# Nanobody variants against the acetolactate synthase small subunit

Our target is the acetolactate synthase small subunit from Gammaproteobacteria.

Target sequence: MLSGKIMLVKIQASGYGRDEVKRNTEIFRGQIIDVTPSLYTVQLAGTSDKLDAFLASIRDVAKIVEVARSGVVGLSRGDKIMR

Starting nanobody sequence: QVQLVESGGALVQPGGSLRLSCAASGFNIIPLKDRWYRQAPGKEREWVAAIKVLDGSTTYEDSVKGRFTISRDDARNTVYLQMNSLKPEDTAVYYCAARVAIIDPPRPTYRLEYHWGQGTQVTVSS

The structures we discuss are models, and every effect on binding is computed from them rather than measured.

## L54I

We begin in the nanobody's CDR2 with L54I, numbering sequentially along each chain. This candidate is predicted to bind more weakly than its parent, the starting design.

Leucine here rests against D52, L55, A56 and R59 on a target helix, with a backbone hydrogen bond to R59. Isoleucine is just as hydrophobic but branches closer to the backbone, so shape may matter. That is an inference, since the candidate cannot be placed reliably on the target. We keep L54.

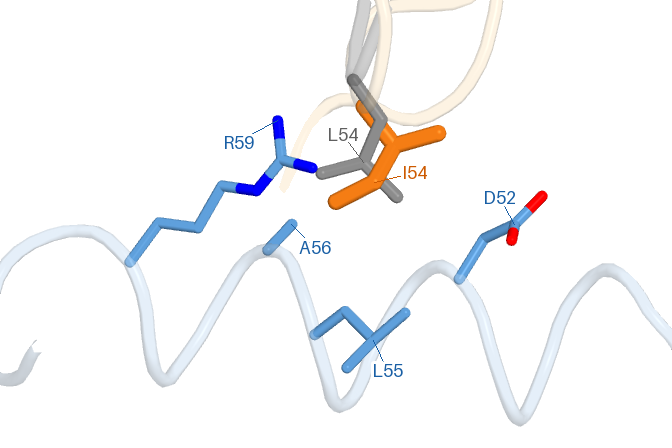
L54I beside target D52, L55, A56 and R59, with the old side chain in gray, the new one in orange and target residues in blue. The close-ups each come from a single predicted structure, whose polar contacts are dashed; the discussion ignores those that don't recur across predictions.

## T109S

Over in CDR3, T109S is predicted to be tolerated, with essentially no change. Threonine only grazes target I27, and serine does the same, so the methyl group we remove seems to do little. The parent stays as it is.

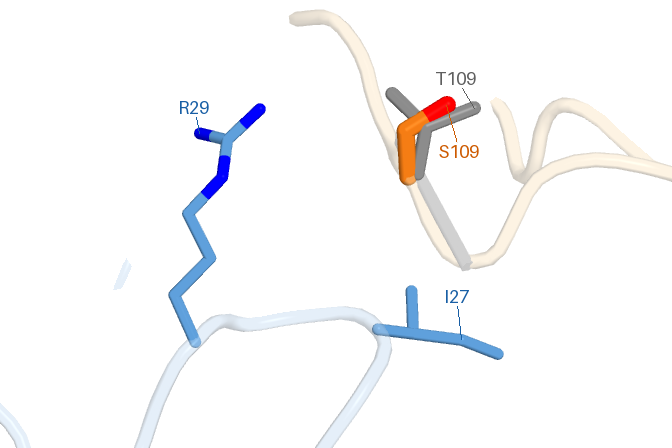
T109S with target I27 and R29.

## P105D

Staying in CDR3, we try P105D, and the calculation disfavors it. The proline makes only glancing contact with target R23. You might expect aspartate to pair with that arginine, but no dependable binding geometry emerges. Perhaps a negative charge suits the wider neighborhood poorly. We set it aside.

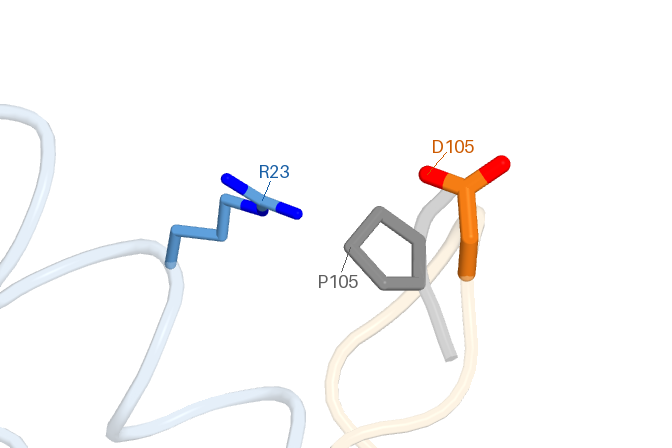
P105D laid onto the parent's pose, with target R23.

## L54H

Back in CDR2, L54H is predicted to be severely damaging. We trade leucine's packing on the target helix for a flat, more polar ring, and the model can no longer position the nanobody with confidence. Histidine is plausibly a poor match for the nonpolar surface of target L55 and A56. Leucine stays.

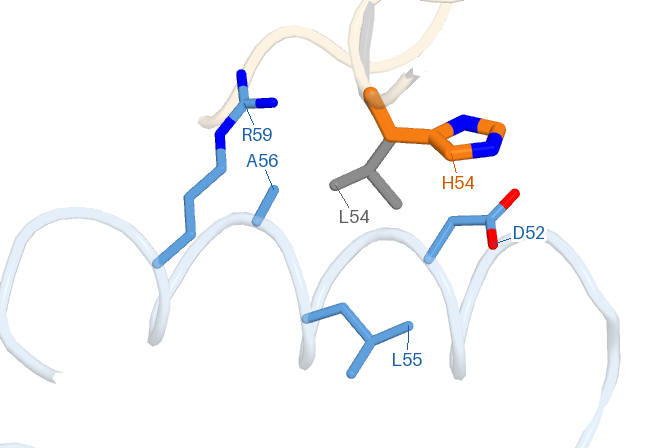
L54H superimposed on the parent's pose, with target D52, L55, A56 and R59.

## R107F

For R107F, in CDR3, the predicted effect is negative. The arginine hardly reaches target I27, and the placement of the phenylalanine candidate is uncertain, so the contacts do not explain this result. We retain R107.

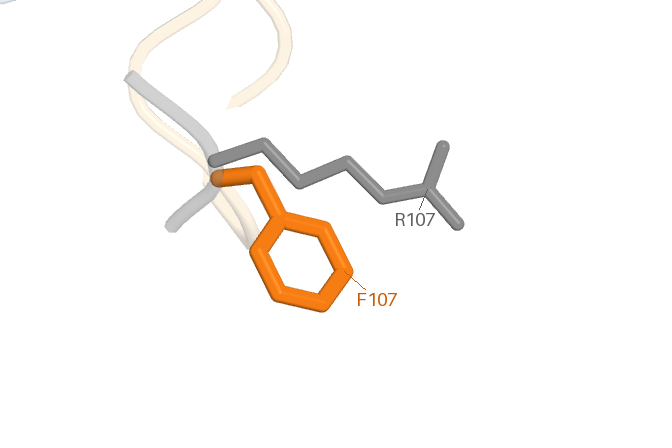
R107F, with no target residue near enough to be drawn.

## L54D

Now we put an acid into CDR2 with L54D, and the candidate is predicted to bind more weakly. We have no trustworthy pose for it, but consider what leucine touches. Aspartate would bring a charge to target L55 and A56, and would sit near the acidic D52. Those costs may outweigh any attraction to target R59. The parent is unchanged.

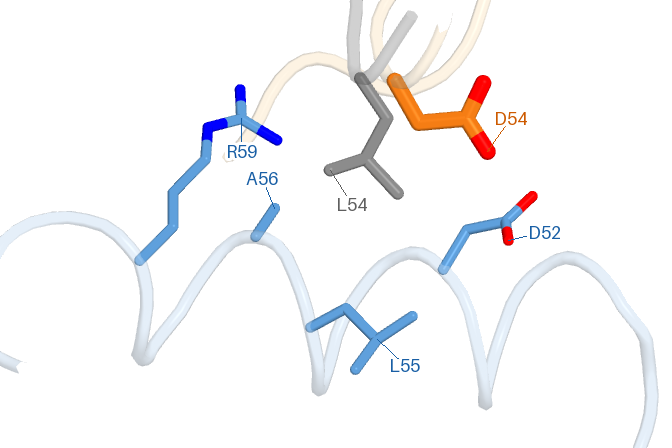
L54D with target D52, L55, A56 and R59.

## A101I, Y110V and L112E

This candidate combines A101I, Y110V and L112E, all in CDR3, and is strongly disfavored by the calculation.

In the parent, A101 just brushes target A53, Y110 lies against target I27, F28 and K50, and L112 leans on target D49. The new complex is too uncertain to read. Isoleucine could crowd its site, valine could leave much of the tyrosine's patch uncovered, and glutamate could repel D49. We cannot divide the blame among the three, and we carry none forward.

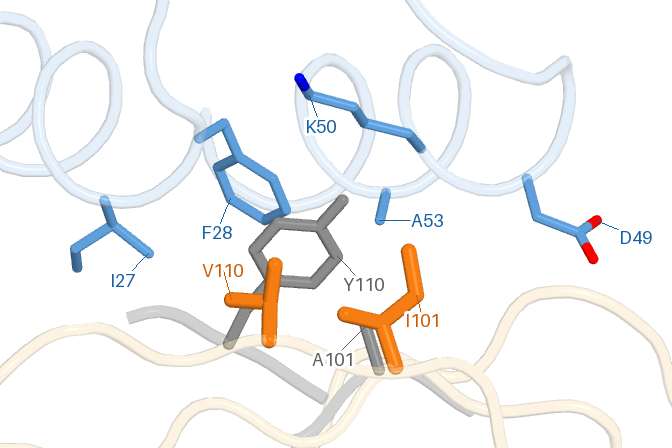
Y110V and A101I laid onto the parent's pose, with target I27, F28, D49, K50 and A53.

## Y110L

Next comes a single CDR3 mutation, Y110L, which is predicted to be damaging. Tyrosine offers a broad aromatic face to target I27, F28 and K50, whereas with leucine the model settles on no convincing arrangement. Hydrophobic character alone seems insufficient, and the ring's reach may be what counts. That reading also fits the candidate containing Y110V. We keep Y110.

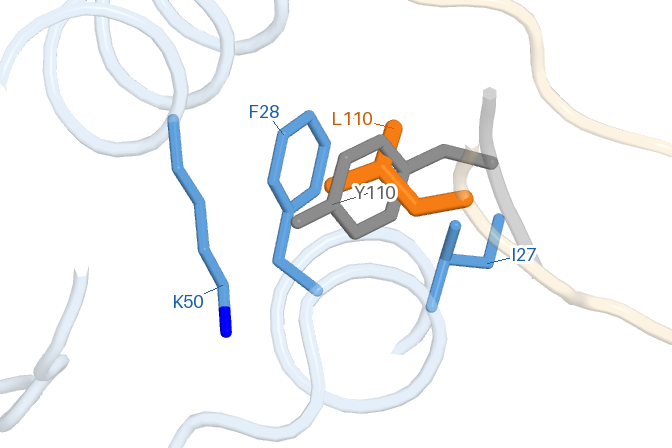
Y110L with target I27, F28 and K50.

## P105R

With P105R in CDR3, the nanobody is predicted to bind more tightly.

Where proline only skims target R23, arginine forms a salt bridge with target E20. It also comes close to the positive charge of R23, but the attraction apparently outweighs the repulsion. Nearby, the nanobody's I103 gains packing against target I27. Notice that E20 offers a possible reason for the aspartate result, since an acid here could be repelled by it. This candidate becomes the parent.

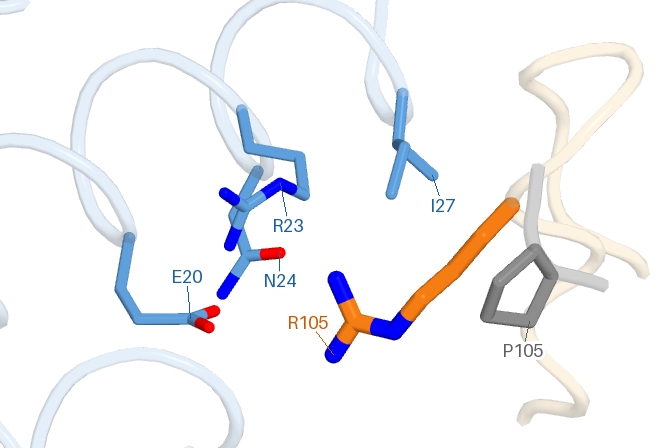
P105R with target E20, R23, N24 and I27.

## R105Y

At the same position we try R105Y, and the predicted effect is strongly negative. Tyrosine is large, but it lacks the charge for a salt bridge with target E20, and this candidate has no reliable pose. So bulk seems a poor substitute for a flexible, positively charged side chain. The parent keeps its arginine.

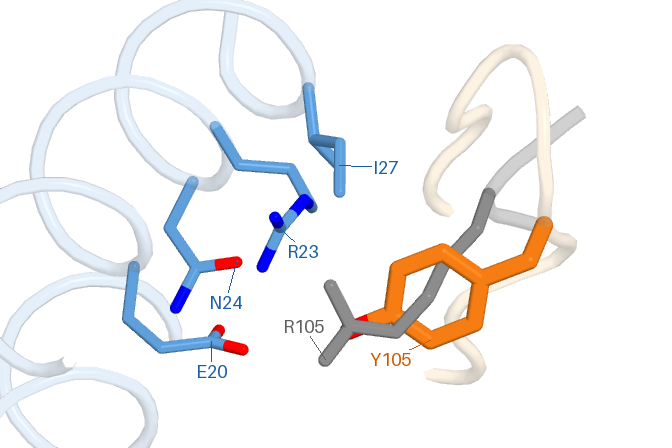
R105Y superimposed on the parent's pose, with target E20, R23, N24 and I27.

## I30E

Turning to CDR1, we make I30E, a candidate predicted to bind far more weakly. In the parent, I30 sits against S57 on a target helix. We cannot say where glutamate would end up, because the modeled complex is doubtful. A reasonable guess is that it loses the packing and puts a charge where water is partly excluded. I30 stays.

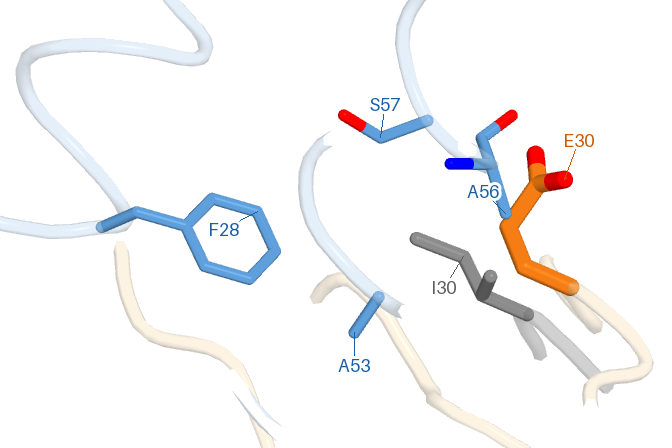
I30E with target F28, A53, A56 and S57.

## R105P, P108L and T109S

Here we make three CDR3 mutations together: R105P, P108L and T109S. The combination is favored by the calculation.

Restoring proline at 105 removes both the salt bridge to target E20 and the close approach to target R23, leaving a faint contact with target I27. At 108, proline lies against target E26 and I27, while leucine packs against I27 alone. S109 grazes I27, as threonine does. Over in CDR1, I30 picks up a contact with target F28.

Leucine may suit the hydrophobic I27, or the loop may settle differently. But the contacts give no clear explanation, and P108L is never tested alone, so the credit belongs to the set. All three mutations go into the new parent.

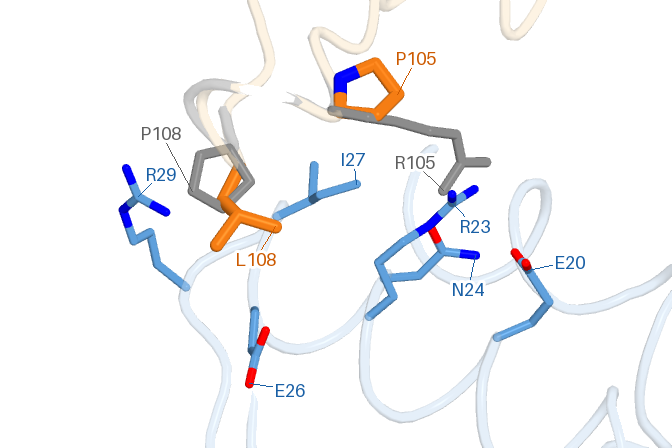
P108L and R105P with target E20, R23, N24, E26, I27 and R29.

## P105R alongside L108 and S109

On this parent we make P105R again, and it is predicted to be advantageous.

The proline's light touch on target I27 gives way to the salt bridge with target E20, once more with target R23 close by. The nanobody's I30 loses its contact with target F28, apparently an affordable cost. Arginine is now favored over proline in two backgrounds, which supports the salt bridge as the reason and suggests that the previous candidate gains despite R105P. We carry R105, L108 and S109 forward.

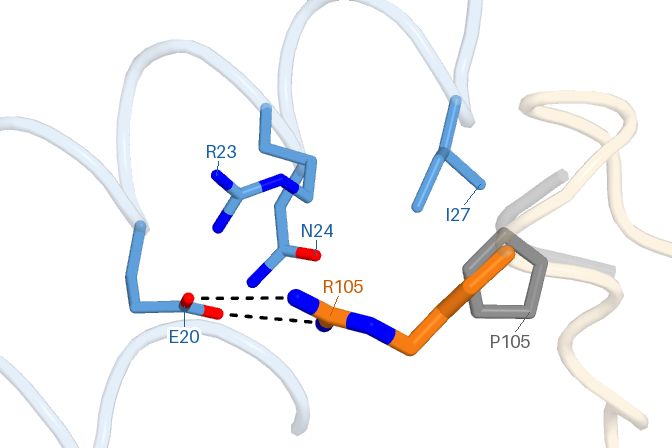
P105R with target E20, R23, N24 and I27.

## L54Y

We return to CDR2 for L54Y, which the calculation disfavors.

Tyrosine keeps the packing against target L55 and R59 and the backbone hydrogen bond to R59, and it adds a further hydrogen bond to that arginine. But it gives up leucine's contacts with target D52 and A56. The extra hydrogen bond does not seem to repay the lost fit along the helix. We stay with leucine.

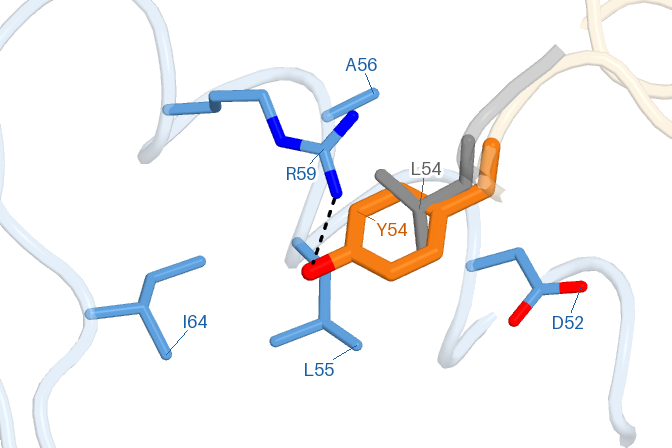
L54Y with target D52, L55, A56, R59 and I64.

## I103L

In CDR3, I103L gives a candidate predicted to bind more weakly. The parent's isoleucine touches both I27 and F28 of the target, while leucine holds on to F28 alone. In CDR1, L32 also loses its packing against target D49. Moving one methyl branch may therefore loosen the local fit and shift how the neighboring loop sits. We keep I103.

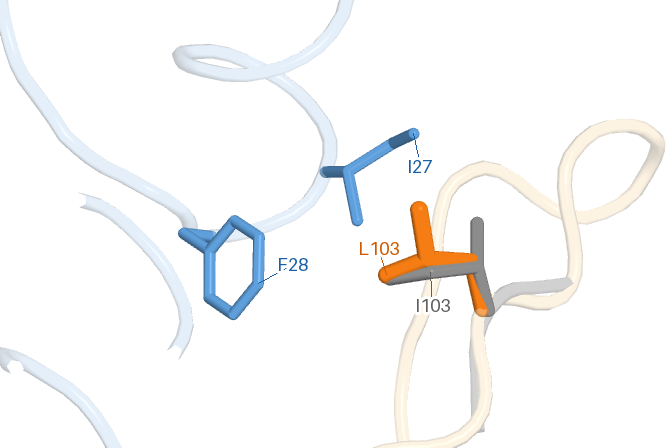
I103L with target I27 and F28.

## L54F, R105W and L108D

Now we combine L54F in CDR2 with R105W and L108D in CDR3. The predicted effect is strongly negative.

In the parent, L54 covers target D52, L55, A56 and R59, and R105 pairs with target E20. L108 rests on target E26 and I27, with a backbone hydrogen bond to R29 in a target loop. The candidate yields no credible pose, so we reason from chemistry. Phenylalanine may fit the helix poorly, tryptophan cannot form the salt bridge, and aspartate would bring a negative charge toward E26. Any of these could contribute, and we adopt none.

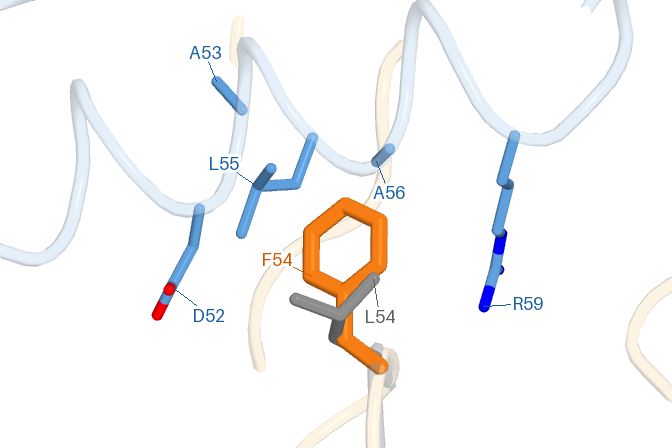
L54F laid onto the parent's pose, with target D52, A53, L55, A56 and R59.

## P105R, P108L and T109S together

The best design in the series differs from the start by P105R, P108L and T109S. It is predicted to bind far more tightly than the starting nanobody, although confidence in its modeled interface is only moderate.

Its sequence is: QVQLVESGGALVQPGGSLRLSCAASGFNIIPLKDRWYRQAPGKEREWVAAIKVLDGSTTYEDSVKGRFTISRDDARNTVYLQMNSLKPEDTAVYYCAARVAIIDRPRLSYRLEYHWGQGTQVTVSS

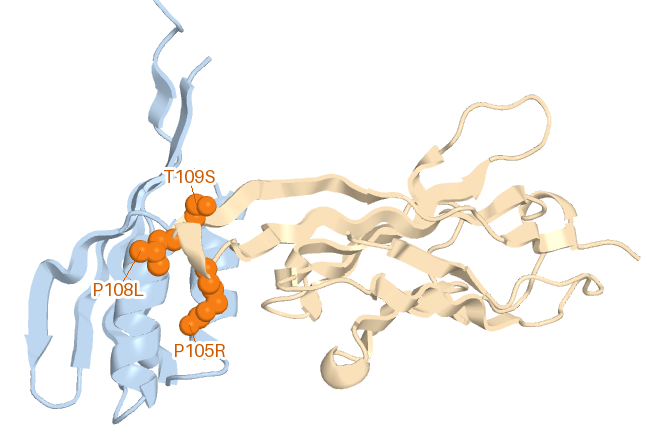
The whole final complex, with the target in pale blue, the nanobody in pale orange and the side chains that differ from the start as orange spheres.

So what does this target want from a binder? The predictions favor closely fitted hydrophobic side chains along two helical stretches, supported by salt bridges.

Along the target stretch from D49 to R59, they favor leucine at nanobody position 54 over isoleucine, histidine, aspartate and tyrosine. At position 30, against target S57, they strongly prefer isoleucine to glutamate. The nanobody's L32 and L112 add packing around target D49, and its R99 forms a salt bridge to that residue, though none of these three is tested alone.

Along the target stretch from E20 to F28, the predictions favor covering I27 and F28 with the nanobody's aromatic Y110 and beta-branched I103, and reaching E20 with an arginine at 105. L108 lies against target E26 and I27, with support only in combination with S109. R107 is preferred to phenylalanine despite making little contact.

As for what to avoid, the calculations argue against acids at nanobody positions 30, 54 and 105, rings in place of L54 or R105, and smaller aliphatic side chains in place of Y110. At 54 and 103, even an exchange between leucine and isoleucine is predicted to weaken binding.